# Fitting a helical minibinder to UreF

This site on the urease accessory protein UreF from Delftia acidovorans poses a mixed chemical problem. A binder has to cover nonpolar side chains, including the target's W49, M217, L218 and W221, while accommodating polar ones such as H37, D52 and H56.

Target sequence: MADLSIQGLCALLHLASPQLPVGGFSYSQGLEAAIEHGLVTDAGTARTWIADALAHGFARCEAPLWLLLRRAWSAGDEGAVHEWNQWFIASRDSREARAETLQMGWSLHSLLRSVPWGGEAFAPRIAQLGALVEGAGLAYPTAFACACAAVDADEDHALLAYGFAWLENQVAAAIKAVPLGQVAGQSLLLALHPLLEQAVCEARRRASEAPPRLDTMLPQWSVLQARHEHQYSRLFRS

Starting binder, 63 residues in three helices: MSKYKFIIVQILSYLDDTDIHYDILKEILEALYKKIDDFDDEEEVEEALIKLISLIARIEAKR

The predicted pose of the binder on its target:
Amino acid sequence: MADLSIQGLCALLHLASPQLPVGGFSYSQGLEAAIEHGLVTDAGTARTWIADALAHGFARCEAPLWLLLRRAWSAGDEGAVHEWNQWFIASRDSREARAETLQMGWSLHSLLRSVPWGGEAFAPRIAQLGALVEGAGLAYPTAFACACAAVDADEDHALLAYGFAWLENQVAAAIKAVPLGQVAGQSLLLALHPLLEQAVCEARRRASEAPPRLDTMLPQWSVLQARHEHQYSRLFRS
Amino acid sequence: MSKYKFIIVQILSYLDDTDIHYDILKEILEALYKKIDDFDDEEEVEEALIKLISLIARIEAKR
Repeated sequence: MADLSIQGLCALLHLASPQLPVGGFSYSQGLEAAIEHGLVTDAGTARTWIADALAHGFARCEAPLWLLLRRAWSAGDEGAVHEWNQWFIASRDSREARAETLQMGWSLHSLLRSVPWGGEAFAPRIAQLGALVEGAGLAYPTAFACACAAVDADEDHALLAYGFAWLENQVAAAIKAVPLGQVAGQSLLLALHPLLEQAVCEARRRASEAPPRLDTMLPQWSVLQARHEHQYSRLFRS
Repeated sequence: MSKYKFIIVQILSYLDDTDIHYDILKEILEALYKKIDDFDDEEEVEEALIKLISLIARIEAKR
């Protein structure tokens, strides 16, 4: 296990804080629909759902993608950052999911610029994030991985911080929407810690394959989403 | 089978946001979700989901 400095830990805790003004992961990885359809009704079914979303939706796509971004930022590879940022935005299954990651990315960039994050030495990275915002858009994992490039922490600890923020938001949503009691929610979050560690390990394996192995939804699902957006755009174009 | 449970819920979320009445399909997807761990053939489950996705696409193309 790589050493983690006190300063590095503080920075990661800061970025993972639920008080960070980025809106959180409120868009559905399916939890709201699962509750509405009676598939998630209590702490046990909530645990199963969040564990499945973590193991599949996070560990096999978003998390390894995050590592590719983190490595690209560390290497100063602007082309790879742009490519993976665009890949992530395109991989979102719905307009709502794309809008949320873009909104969170915008919000995080605004915060990093304003505090400012990483001092004067990090200003070029903040400017690069701004260029993505002004161009095709900035995804939240892209911005988060960039902020971590200024942090004295290895990619495993930084990915863990990213994943914990995701997990905490899923549990917070379950507390409100199922609903769960606060203690039941905290017990749920605690029970999921080992699965988050497993997700980090899985993400490292996938990001290190040649080519990297990112599992998306079924191709047929992606085609349906693209057709829906095309038809809607034509119908309501102005 | 966790992949397919995740996909089923994504489909349900999509169907909830349309003005087409997919009530029967939603009930089928709910039942599939609840029983999916009873299946031992992932290819059969995946083929069924692909067919359902294709059906949705055809219905929406006729609007």

All structures and binding effects here were computed rather than measured. Each mutant was built on and compared with the best design so far, called the template. Mutations always refer to the binder, and target residues are labelled as such.

## Q10L and D16S

Q10 hydrogen-bonded to the backbone of target Q29 and touched M217, while D16 hydrogen-bonded to target H37. The mutant roughly matched the template in predicted binding and was not kept. S16 retained its hydrogen bond, and L10 met target L218 in a shifted pose, perhaps offsetting the lost backbone bond.

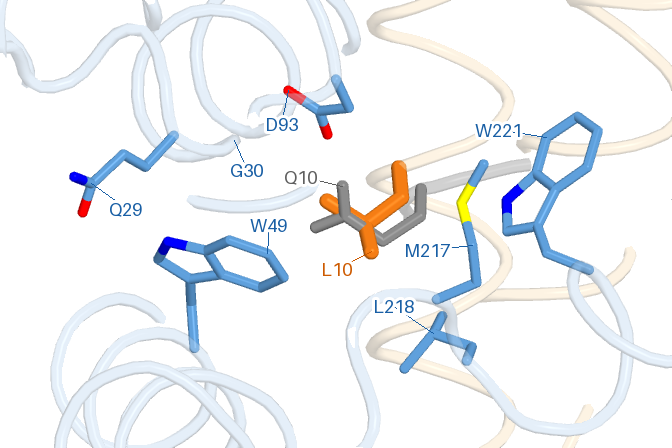
Q10L near target Q29, M217 and L218, with the old side chain gray, the new one orange and target residues blue. The close-ups each come from a single predicted structure, whose polar contacts are dashed; only those that persist from model to model count as bonds in the text.

## I11M and I53R

Both isoleucines touched target W221, with I53 also reaching target Q220 and L224. As modelled, the pair appeared to leave binding unaffected, so the template stayed. Both replacements still met target W221, which may explain the tolerance.

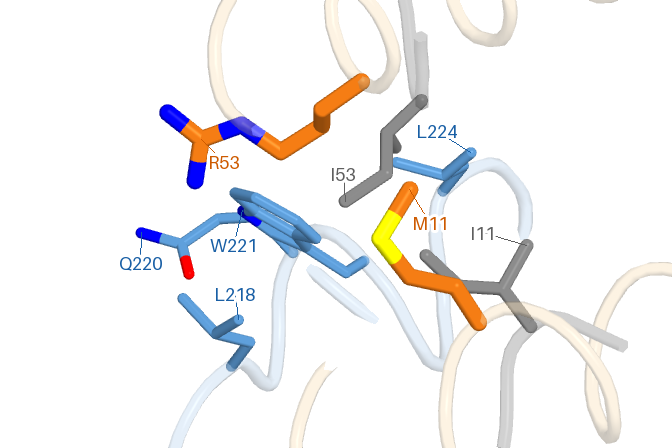
I53R and I11M around target Q220, W221 and L224.

## K5R

K5 formed a salt bridge with target D52. Arginine greatly strengthened the predicted association, and this mutant became the template. R5 kept the bridge and added packing against target T48 and D52, probably because its broad guanidinium group offered more surface with the same charge.

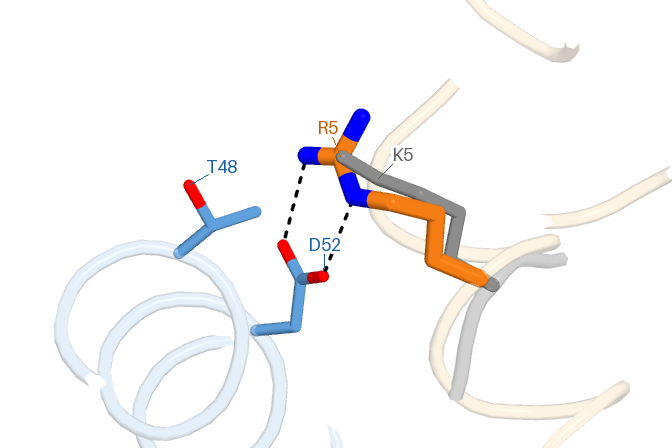
K5R beside target T48 and D52.

## K3Y, L49I and S54E

K3 contacted target H56, L49 grazed target L218, and S54 had no steady partner. For predicted binding, the set was neutral and was dropped. Y3 added a hydrogen bond to the backbone of target L218, while I49 and E54 were peripheral.

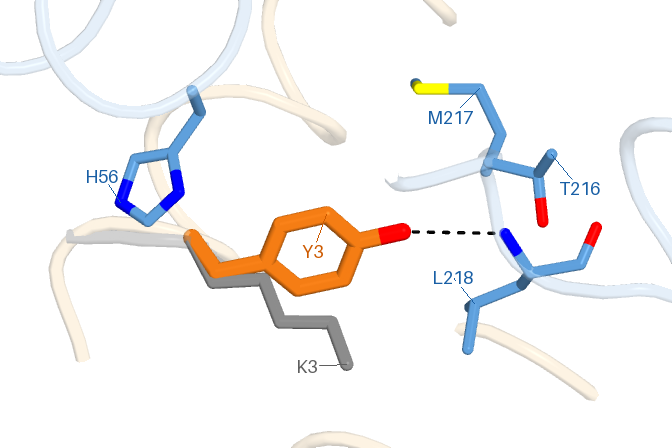
K3Y with target H56 and L218.

## I53L

I53 rested against target Q220 and W221. The leucine mutant was computed to be about level with the template, which stayed. In a shifted pose, L53 met target W221, L224 and L235, apparently an even trade.

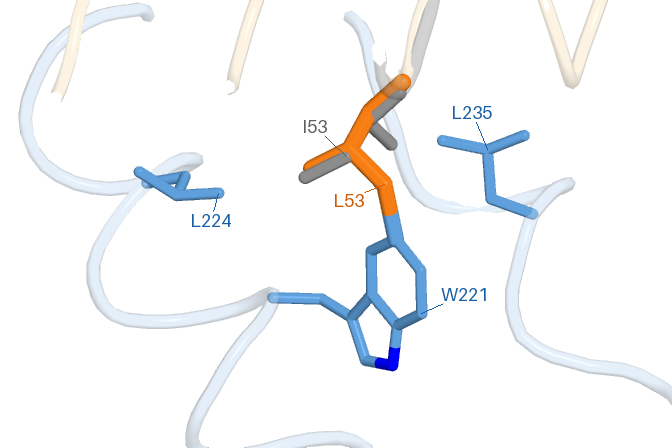
I53L near target W221, L224 and L235, with the old binder overlaid on the new pose.

## S2G and E30V

S2 hydrogen-bonded to target H56, while E30 hydrogen-bonded to target H37 and lay against it and L39. The modelled pair appeared to enhance binding slightly and was carried forward. Both hydrogen bonds disappeared, but V30 kept the packing. Nonpolar contact may have sufficed there, though neither mutation was tested alone.

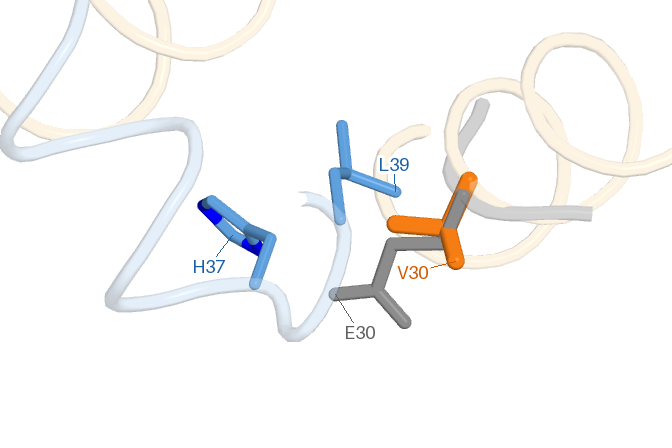
E30V beside target H37 and L39.

## I7V, S54T and I56H

I7 touched target M217 and L218, I56 touched target L224, and S54 was free. These mutations weakened the predicted association and were discarded. The pose moved, V7 lost target M217, and H56 of the binder lost target L224, suggesting a cost from thinner hydrophobic packing.

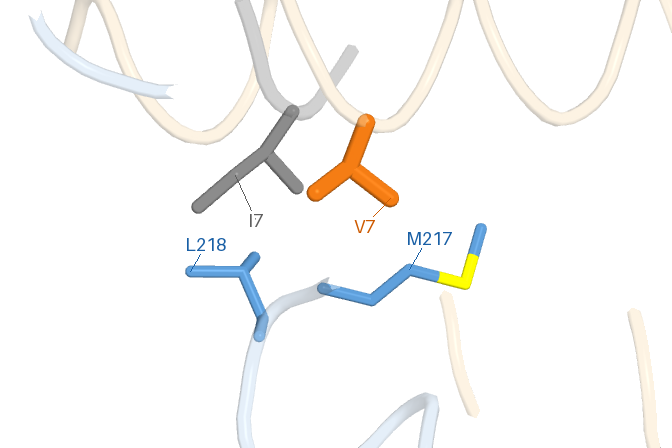
I7V beside target M217 and L218.

## D17S and E46W

D17 had no stable contact, and E46 leaned on target L218. The pair was neutral in the prediction and was not adopted. W46 reached target V223, L224, R227 and E229, but the shifted binder's I11 and Y14 left target W221, possibly cancelling the gain.

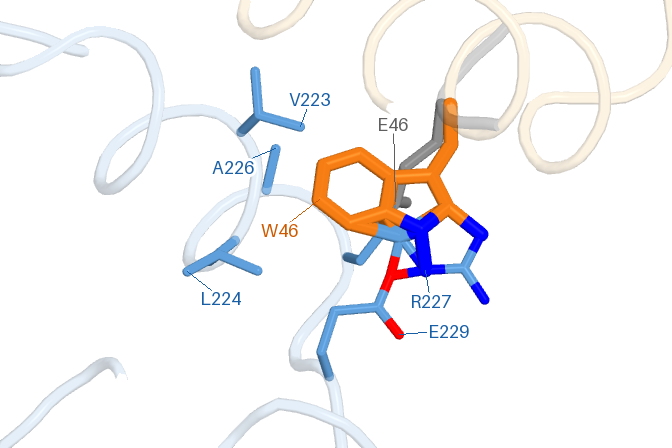
E46W near target V223, L224, R227 and E229, with the old binder overlaid on the new pose.

## D17V, L49Y and I53Y

D17 was free, L49 brushed target L218, and I53 lay on target Q220, W221 and L224. The mutant was predicted to underperform the template badly. Both tyrosines found contacts, but I11 and Y14 lost target W221. The added bulk may have displaced helix 1, although the previous mutant lost those contacts without penalty.

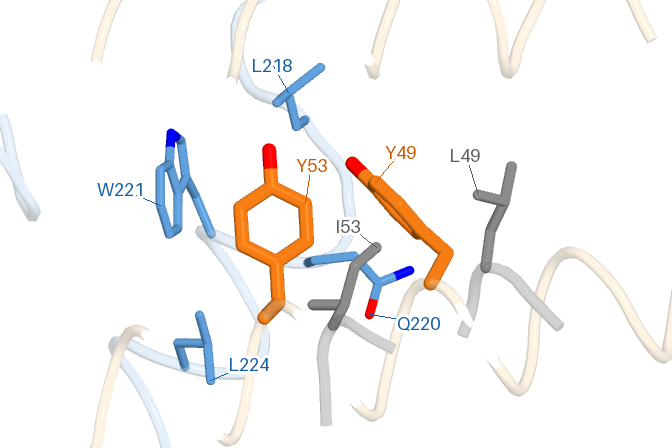
I53Y and L49Y among target L218, Q220, W221 and L224.

## S54E

S54 made no lasting contact with the target. Modelled alone, glutamate appeared to leave binding unchanged and was not kept. E54 only skimmed target Q220, consistent with a position at the rim.

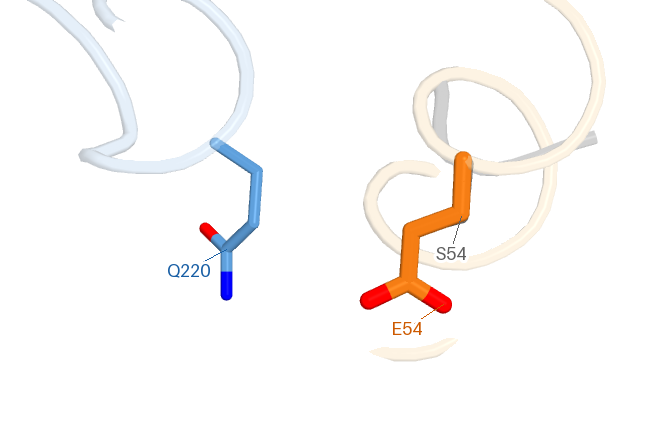
S54E near target Q220.

## D16Q and Y33M

D16 hydrogen-bonded to target H37 near the like-charged E36, and Y33 touched target L39. The pair greatly weakened the computed association and was rejected. Q16 switched to target A33 and E36, while M33 still touched target L39. Losing the histidine bond was a plausible cause, but the mutations were not separated.

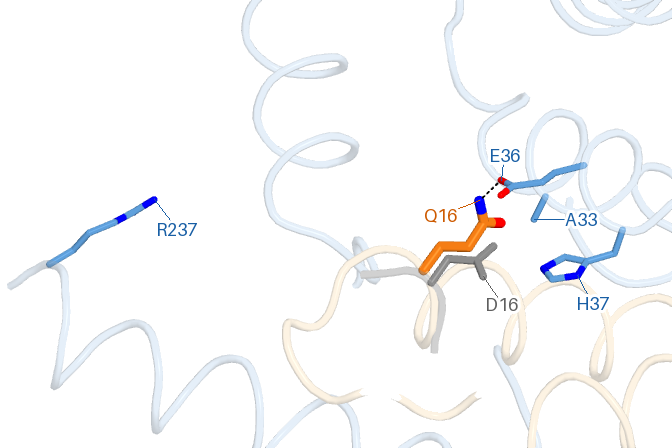
D16Q with target A33, E36 and H37.

## F6V

F6 nestled among target W49, A53, H56, G57 and M217. Valine was detrimental to predicted binding, so phenylalanine stayed. In a shifted pose, V6 reached target W49, D52 and M217, probably being too small to fill the ring's space.

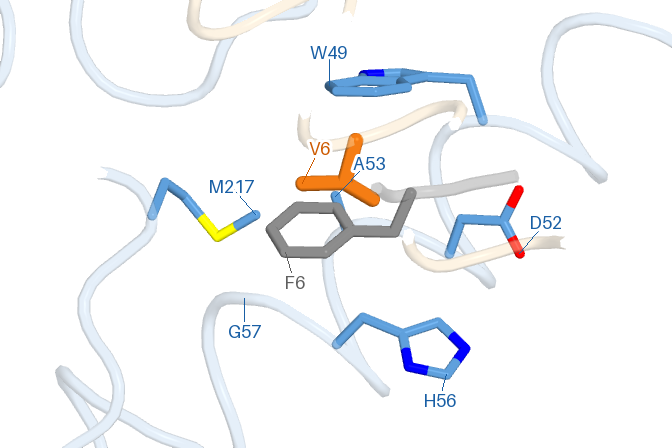
F6V among target W49, A53, H56, G57 and M217.

## R5V, I11F and L12S

R5 paired with target D52 and touched T48, I11 met target W221, and L12 met target H37. This mutant fell far below the template in the prediction. No reliable binding pose emerged, so new contacts could not be assigned. Removing the salt bridge may have contributed.

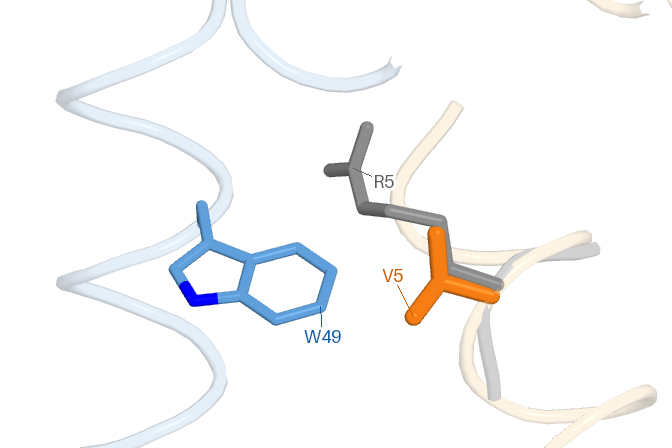
R5V near target W49, with the old binder overlaid on the new pose.

## D17G and I53L

D17 lacked a steady partner, and I53 contacted target Q220, W221 and L224. The modelled pair seemed to make little difference and was set aside. G17 grazed target S238, while L53 preserved much of the old packing through target Q220 and W221.

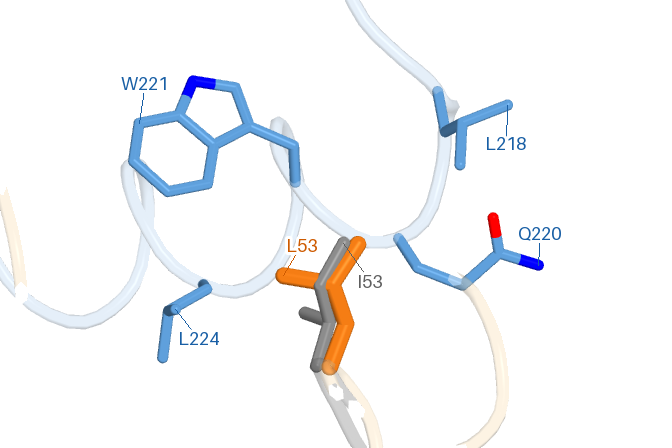
I53L beside target Q220, W221 and L224.

## G2H, I11F and I53Y

G2 brushed target D52 and H56, while I11 and I53 both met target W221. Relative to the template, the set weakened the predicted association. H2 touched target H56, and both new rings met target W221. However, the pose shifted and R5 lost target T48, so disturbing helix 1 may have outweighed the additions.

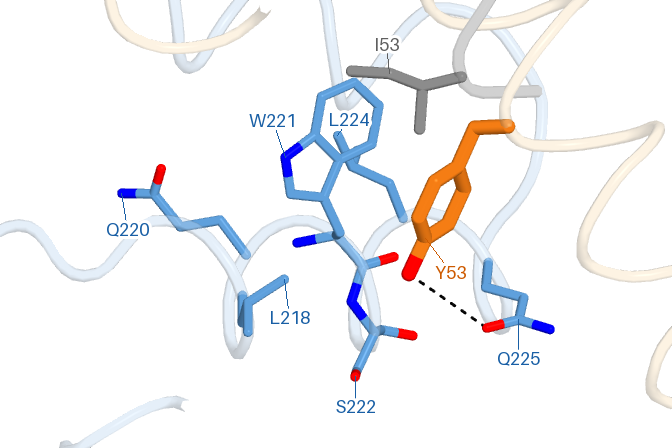
I53Y with target W221, S222 and Q225.

## T18S and K26N

T18, in a loop, grazed target H228, and K26 rested on target H37. The pair was neutral for computed binding and was not retained. S18 had no steady contact, and N26 still met target H37. The pose shifted away from target W221, and the contacts did not clearly explain why this was tolerated.

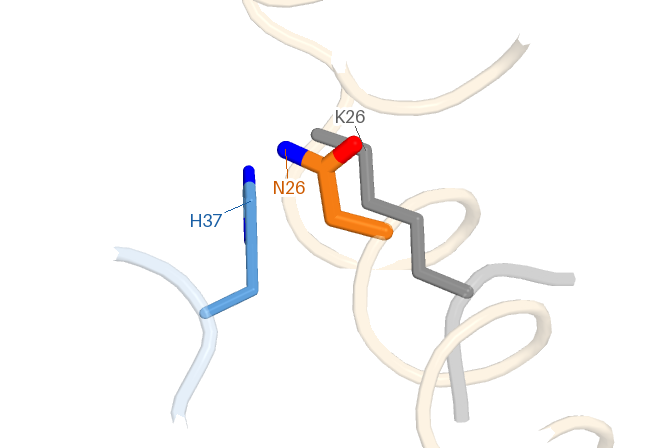
K26N beside target H37.

## V9I, Q10M and I53L

V9 sat against target G30, A34 and W49. Q10 bonded to the backbone of target Q29, and both Q10 and I53 touched target W221. The mutant slightly outperformed the template in the prediction and replaced it. I9 kept the same neighbours, M10 met target D93 and M217, and L53 met target L218, Q220 and W221. Fuller nonpolar packing may have helped. I53L had been neutral earlier, but no single mutation could be credited.

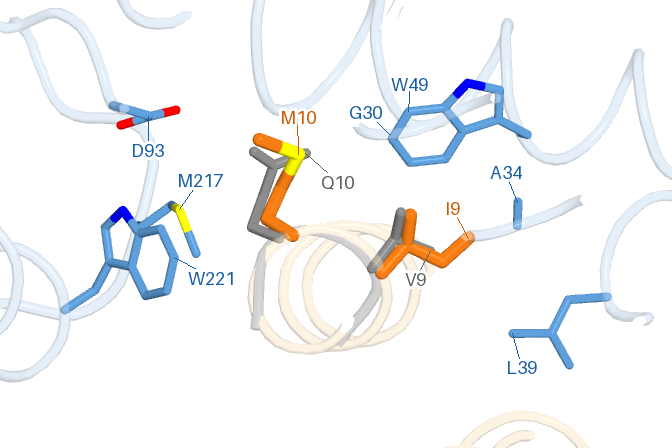
V9I and Q10M among target G30, A34, W49, D93 and M217.

## K3Y, K35N and E47D

K3 contacted target H56 near the like-charged R60, while K35 and E47 had no steady partners. As modelled, the set appeared to leave binding unaffected and was dropped. Y3 added contacts with target R60, M217 and Q220, perhaps offset by Y14 leaving target W221 and L224.

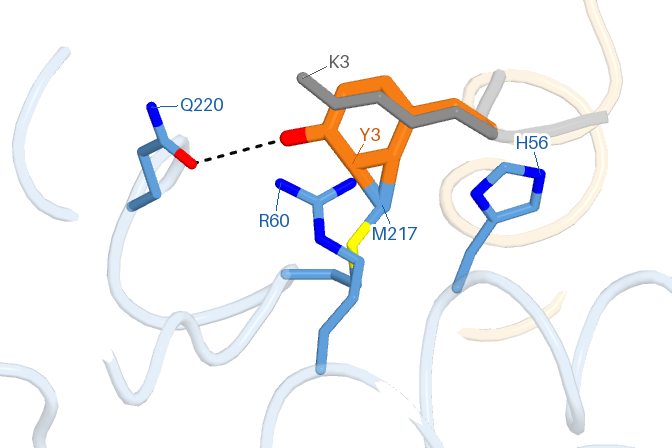
K3Y with target H56, R60, M217 and Q220.

## D16K, I50H and K62M

D16 hydrogen-bonded to target H37, I50 touched target Q220, and K62 was free. The set slightly weakened the predicted association and was not kept. In a shifted pose, K16 formed a salt bridge with target E32 and H50 only grazed target E229, which apparently did not repay the lost contacts.

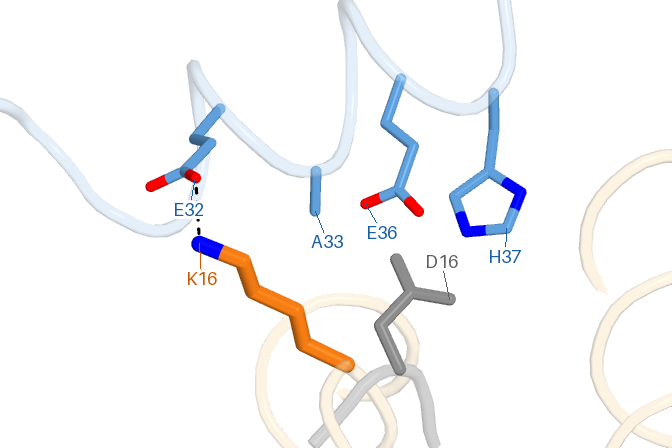
D16K near target E32, E36 and H37.

## What this target wants from a binder

The best design carried S2G, K5R, V9I, Q10M, E30V and I53L, and was predicted to bind far better than the start, with a confidently modelled interface.

Final sequence: MGKYRFIIIMILSYLDDTDIHYDILKEILVALYKKIDDFDDEEEVEEALIKLLSLIARIEAKR

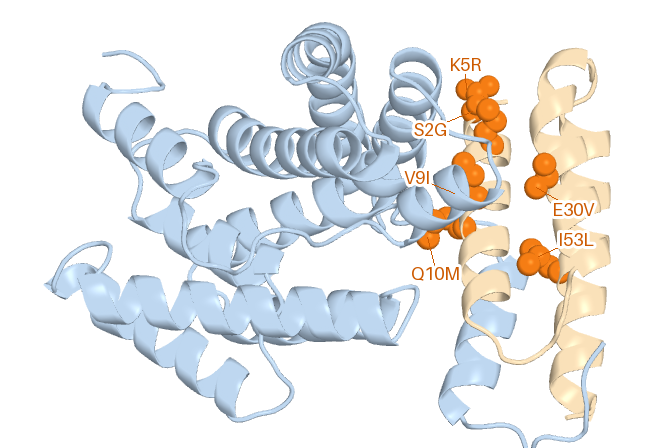
The whole final complex, with the target pale blue, the binder pale orange and side chains that differ from the start as orange spheres.

Helix 1 carried most of the interface. The clearest evidence came from single mutations: the predictions favored arginine over lysine at position 5, against target T48 and D52, and phenylalanine over valine at position 6, beside target W49 and M217.

More tentatively, they favored medium-sized nonpolar side chains at binder positions 7, 9, 10, 11 and 53, with Y14 lying against target W221 and H228. At position 16, they leaned toward a short hydrogen-bonding partner for target H37, such as aspartate or serine. Binder positions 3, 17 and 54 tolerated some changes without gain.

The predictions argued against shrinking F6, and against combinations that removed R5, trimmed I7, lengthened residue 16 or put aromatic rings at positions 11 or 53. They favored modest refinements of existing packing over bulky additions that gained contacts while moving the binder.